Side-chain changes in a minibinder against a DUF2132 protein

A protein surface that mixes aromatic rings with arginine and lysine poses a double problem: a partner must cover the rings while leaving the charges solvated or paired. The target here, a DUF2132 domain-containing protein from Pseudomonadota, presented such a surface to an 85-residue minibinder. All structures and binding outcomes were computational estimates, and none was measured.

Target sequence: MSAPQPKNPTHGVTLEQMLNQLVGHYGWPELGRRIQIRCFNHDPSVKSSLAFLRRTPWARQQVEDLFVALKTRPQTPAGSGVDSRPRLFAKKSS

Starting binder: QLSTSWSFEEIQRSAMDAFDDIINGNDDDDDDDDDTDTTIIIAQNNIEDVKDFATRNFQEQREQIERFISELRRRHEEFIRRIRS

In silico complex, binder last:
């Protein structure tokens, strides 16, 4: 058994695959909120975003970091994501 | 906030390289009908994204950030003048 390498869990995953999974999970609006880059918010597409990310290593790192966070957390259906909304401490409707 | 992976100098270098790639057309995907307006918008967005990222992660270097962003904006204006001359 070899020692764990200091590699993130993105090993063997293409940038396109990571982006497609993030878009499929979050959608463009939520993805653009989590990674605050304009190519996700202004006329977003996978093609234009890949072009930007290939040019921009610090943005690519943010995509990789979010992908890692997704893989190391239990995935929540989009409807469940509202649990972080103000209803968290609501006791009753009144 | 993941501020420990990238130094401000590394951000500056990568941002300058990305800006140069955009305005010189050194992209991998070169078969688009990119017009100059599309290139201007892409470069502008790159500058603003760098500003936002640096401001959030390097708040102690605000003056250095402002100087660097001003330099990128100056280069962007010169690019616009060059292609609209």

Each round altered the parent, meaning the best design up to that point. Residues belong to the binder unless marked as the target's.

Round 1 combined I11L, in helix 1 against target W58, with D29E, at a loop position that grazed target K47. Predicted affinity was essentially unchanged, and the parent was kept. L11 still met the tryptophan, while the longer E29 reached target A51 and paired with target R54, a salt bridge that brought no evident net gain.

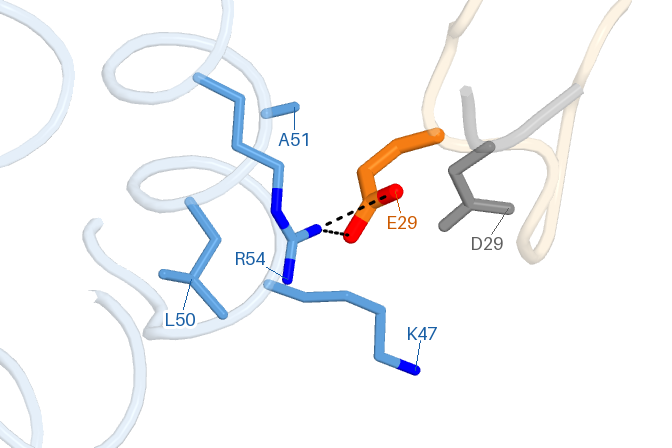
D29E with target K47, L50, A51 and R54; the old side chain is gray, the new orange and the target's residues blue. Only one of the repeated predictions is pictured each time, with dashes for its possible hydrogen bonds; the text follows the consensus of the predictions, so the two can differ.

Round 2 tried D28N, at a loop residue with no steady contact, and N45S, in helix 2 against target R38. By the model, binding was about as likely as before, and neither was adopted. N28 only brushed target R54, as S45 did target R38. D27 lost its salt bridge to target R55, suggesting that this pair was dispensable.

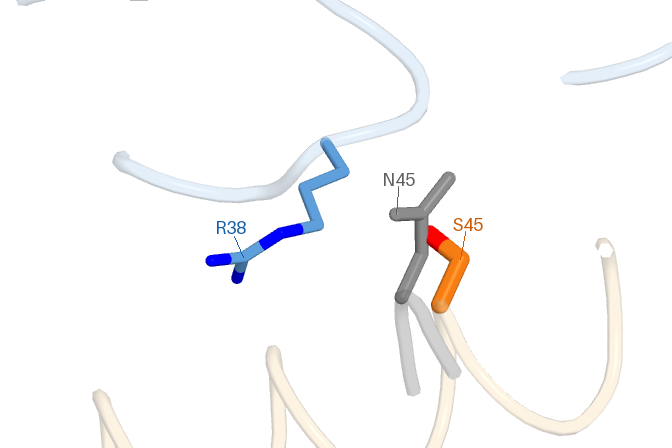
N45S beside target R38.

In round 3, A18E changed a residue lying against target R55, and V50S one that skimmed target W58. The variant was far less likely to bind, by the model, and was dropped. It could not be placed reliably. Glutamate may have crowded position 18 despite its complementary charge, although the serine could also have been responsible.

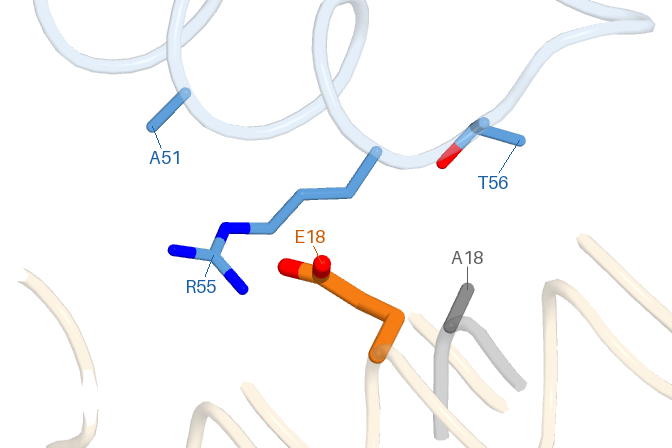
A18E with target A51, R55 and T56.

Round 4 paired N45Q with F53L, where the old side chains rested on target R38 and W58, respectively. Predicted affinity fell sharply, so the parent stayed. No dependable binding geometry emerged. Loss of an aromatic partner for the tryptophan was a plausible cause, though not an isolated one.

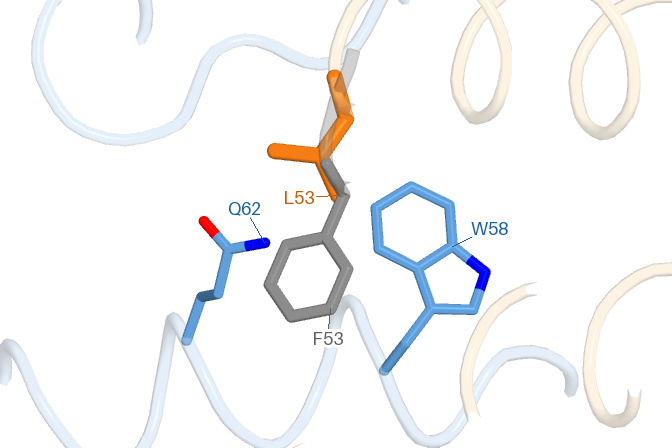
F53L with target W58 and Q62.

Round 5 introduced S14A, at a contact with target P57, and D31V, at a loop residue lightly touching target K47. Predicted affinity was lower, and both were discarded. The modelled complex was too uncertain to show whether the missing hydroxyl or the missing charge mattered.

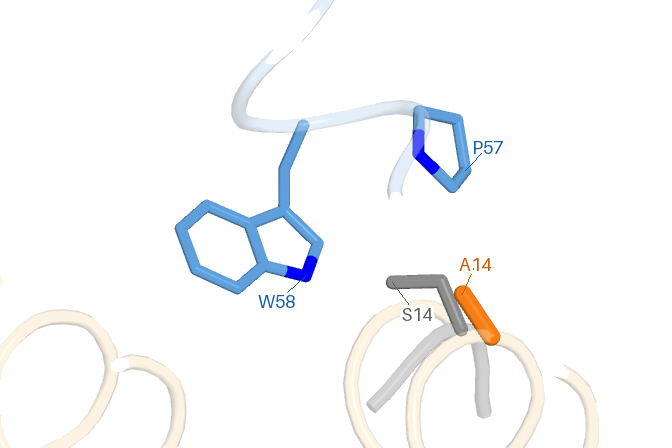
S14A with target P57 and W58.

In round 6, D52L replaced an acid paired with target R38, and F53M replaced the ring on target W58. The model rated this variant much less likely to bind, and it was set aside. Its placement was unresolved, but removing either the charge or the aromatic ring could have explained the decline.

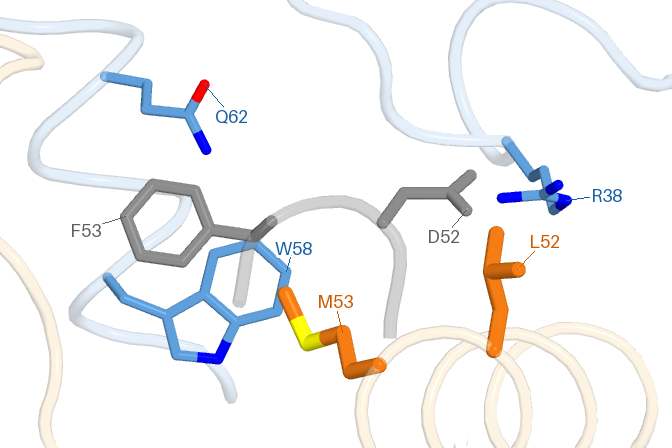
F53M and D52L, overlaid on the parent's pose, with target R38, W58 and Q62.

Round 7 made N46I, at a contact with target F52, and V50N, at the fringe of target W58. Predicted affinity was far higher, and the variant became the parent. I46 lay against target F52, and N50 both rested on target W58 and hydrogen-bonded to it, while R56 lost a hydrogen bond to target Q36. Isoleucine probably suited the phenyl ring better than an amide had, and asparagine offered the tryptophan a polar partner that valine could not. Their separate contributions remained unknown.

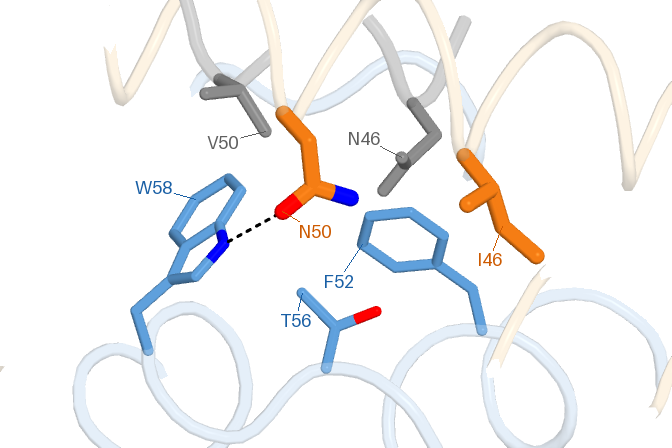
V50N and N46I with target F52, T56 and W58.

Round 8 combined A18G, removing a methyl group next to target R55, with D30E, at a loop position lacking a stable contact. This design was more likely to bind, by the model, and was carried forward. G18 hardly met the arginine, and E30 still had no regular partner. The contacts did not explain the gain, though a need for room at position 18 would fit both this result and that of A18E.

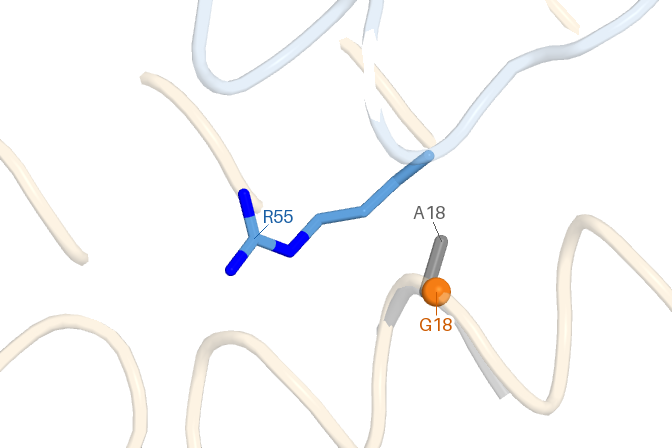
A18G beside target R55.

Round 9 tested I22T, where isoleucine leaned on target R55, and D52Q, where aspartate paired with target R38. Predicted affinity dropped steeply, and the parent was retained. T22 hydrogen-bonded to target R55, but Q52 disengaged and D49 also lost its salt bridge to target R38. New links from D29 to target R54 and from N45 to target R38 did not compensate. Weaker charge pairing was a likely cause, possibly compounded by the loss of nonpolar surface at position 22.

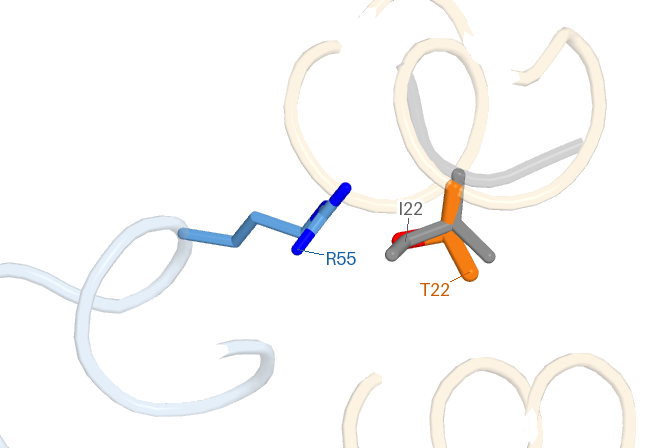
I22T beside target R55.

In round 10, W6F altered a loop residue covering target P57 and W58, and N50P altered the hydrogen-bond partner of target W58. Binding became far less likely in the model, and the pair was rejected. No trustworthy pose resulted. Proline lacks the side-chain amide and may also have distorted helix 2.

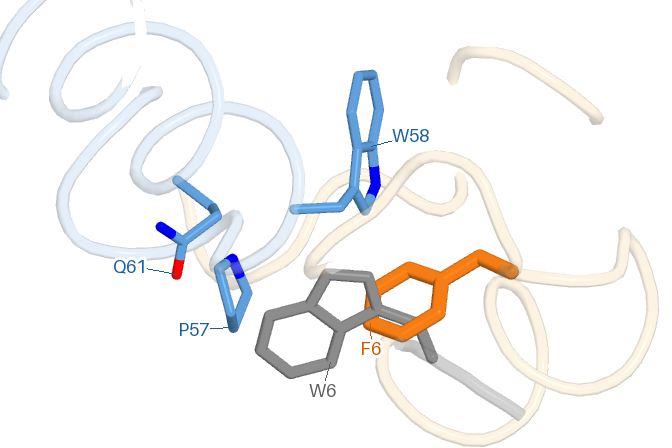
W6F, overlaid on the parent's pose, with target P57, W58 and Q61.

Round 11 brought S14Q, against target P57, and E63R, at a helix 3 position without lasting target contact. Predicted affinity held level, leaving the parent in place. Q14 kept the proline contact and R63 gained none, so position 14 appeared to accept a longer polar side chain.

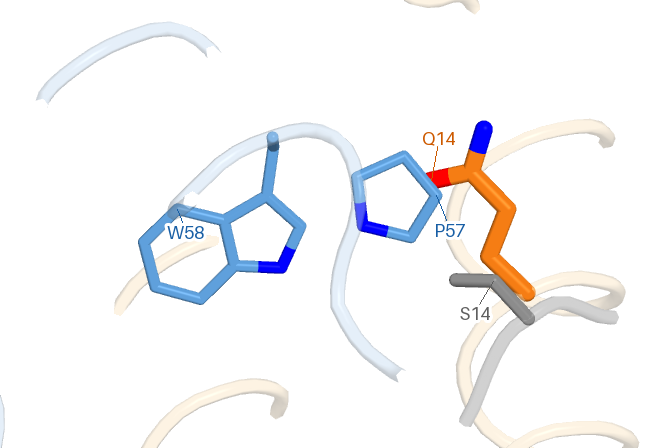
S14Q with target P57 and W58.

Round 12 joined N45M, at a residue now resting on target F52, to F53Q, at the ring contacting target W58. The variant had much lower predicted affinity and was not kept. M45 touched target R38, C39 and F52, and Q53 still reached target W58, but I42 left target S48 and A51, and D27 lost its bridge to target R55. Every replacement of F53 had accompanied a large decline, which suggested that the ring itself mattered.

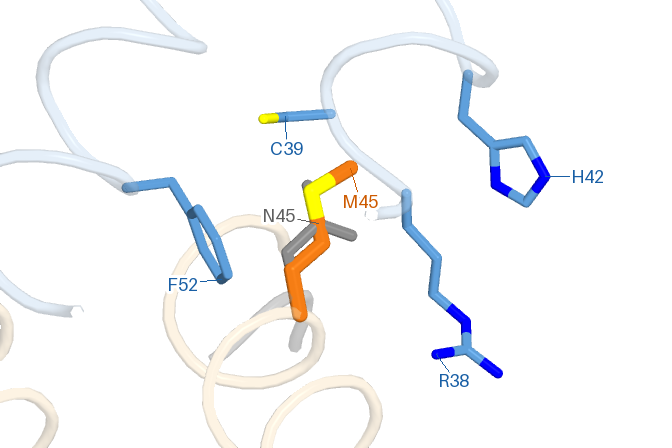
N45M with target R38, C39, H42 and F52.

Round 13 changed two loop acids: D27A, at a salt bridge with target R55, and D33E, at an unengaged position. The model found binding about equally likely, and the parent remained. Neither new residue held a contact, again implying that the D27 bridge added little, perhaps because other acids lay nearby.

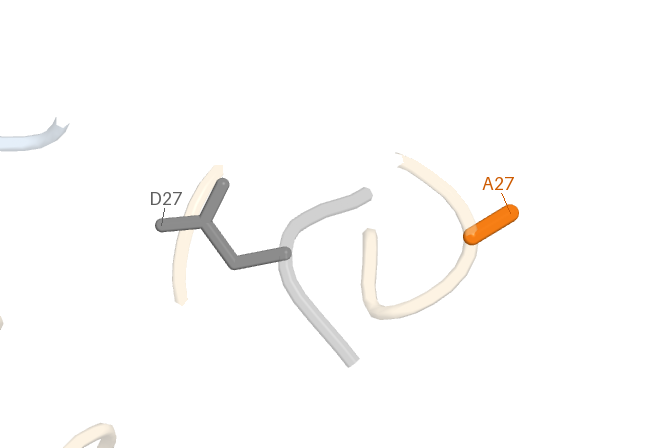
D27A, with the parent binder overlaid on the new pose and no target residue near enough to draw.

In round 14, I42V shortened a side chain seated on target S48 and A51, and R56P replaced one just touching target Q36. Predicted affinity was far lower, and neither was retained. The binder had no well-defined placement. Proline may have disrupted helix 2, although reduced packing at position 42 could not be excluded.

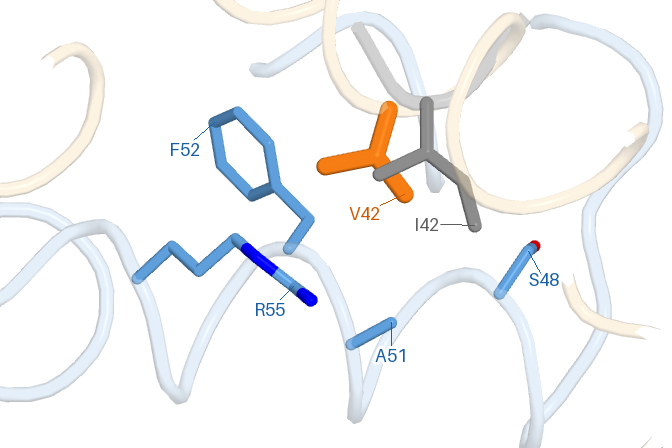
I42V with target S48, A51, F52 and R55.

Round 15 made I42K, at the same contact with target S48 and A51, and D49S. D49 had touched target I37, R38, F52 and W58, engaging both the backbone and the charge of that arginine. By the model the variant was much less likely to bind, and it was dropped. K42 made no steady contact. S49 kept the backbone hydrogen bond and both aromatic contacts, but neither it nor D52 formed a salt bridge with target R38. N45 shifted from target F52 to R38, and D29 paired with target R54. Removing an acid and adding a lysine probably both worked against this basic surface.

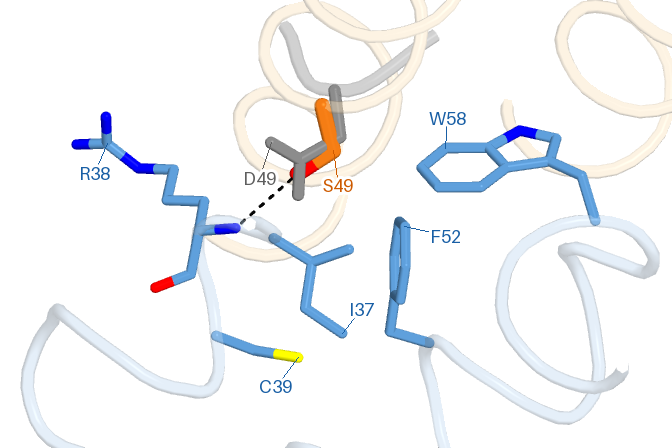
D49S with target I37, R38, C39, F52 and W58.

Round 16 combined E48K and N50I. E48 had lain against target R38 with a backbone hydrogen bond, and N50 had hydrogen-bonded to target W58. A large fall in predicted affinity left the parent unchanged. Without a reliable structure, repulsion from the arginine and loss of the bond to the tryptophan were both possible explanations.

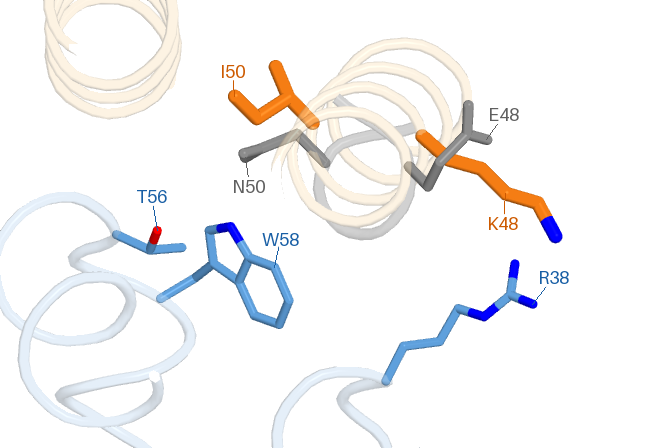
E48K and N50I with target R38, T56 and W58.

Round 17 paired W6F, on target P57 and W58, with D34L, at a loop position without a steady partner. Predicted affinity rose, and this became the parent. F6 kept both contacts and added target Q61, L34 settled against target K47, and I42 gained target F52. Leucine may have covered the lysine's hydrocarbon stem, though neither substitution was isolated. The result also pointed to N50P as the likelier liability in round 10.

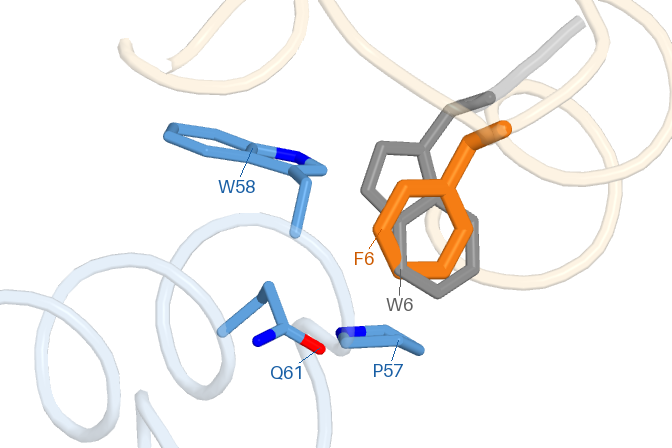
W6F with target P57, W58 and Q61.

Round 18 tried I11V, against target W58, and I42L, against target S48, A51 and F52. Predicted affinity scarcely moved, and the parent stood. V11 kept its contact and L42 retained target A51 and F52, while L34 left target K47. Both substituted positions seemed to tolerate similar aliphatic residues.

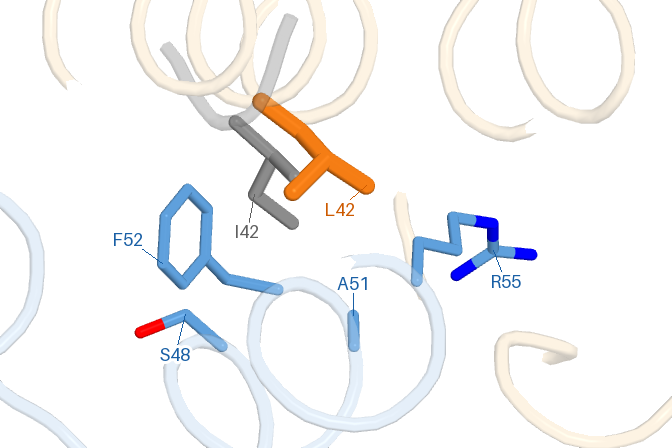
I42L with target S48, A51, F52 and R55.

The best design came from round 17 and carried W6F, A18G, D30E, D34L, N46I and V50N. Its interface was confidently modelled, and its predicted affinity was far above that of the starting binder.

Final binder: QLSTSFSFEEIQRSAMDGFDDIINGNDDDEDDDLDTDTTIIIAQNIIEDNKDFATRNFQEQREQIERFISELRRRHEEFIRRIRS

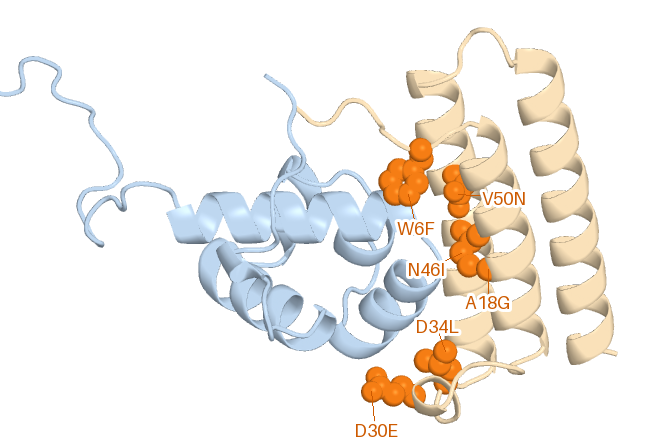
The final complex, with the target pale blue, the binder pale orange and side chains that differ from the start as orange spheres.

Overall, the predictions favored a binder that covered the target's aromatic residues and met its arginines with acids, although paired substitutions made each positional preference an inference. Around target W58 and P57, they favored aromatic residues at 6 and 53, an aliphatic residue at 11, a polar residue at 14 and a hydrogen-bonding asparagine at 50. Target F52 was best served by aliphatic side chains at 42 and 46, and target R38 by acids at 48, 49 and 52. Near target R55, the preference was for a very small residue at 18 and isoleucine at 22. The final model also paired D21 and D28 with target R55 and E30 with target R54, and set L34 against target K47, but individual loop contacts appeared replaceable. The predictions argued against proline in helix 2, lysine at 42 or 48, loss of the ring at 53 and removal of the acids around target R38.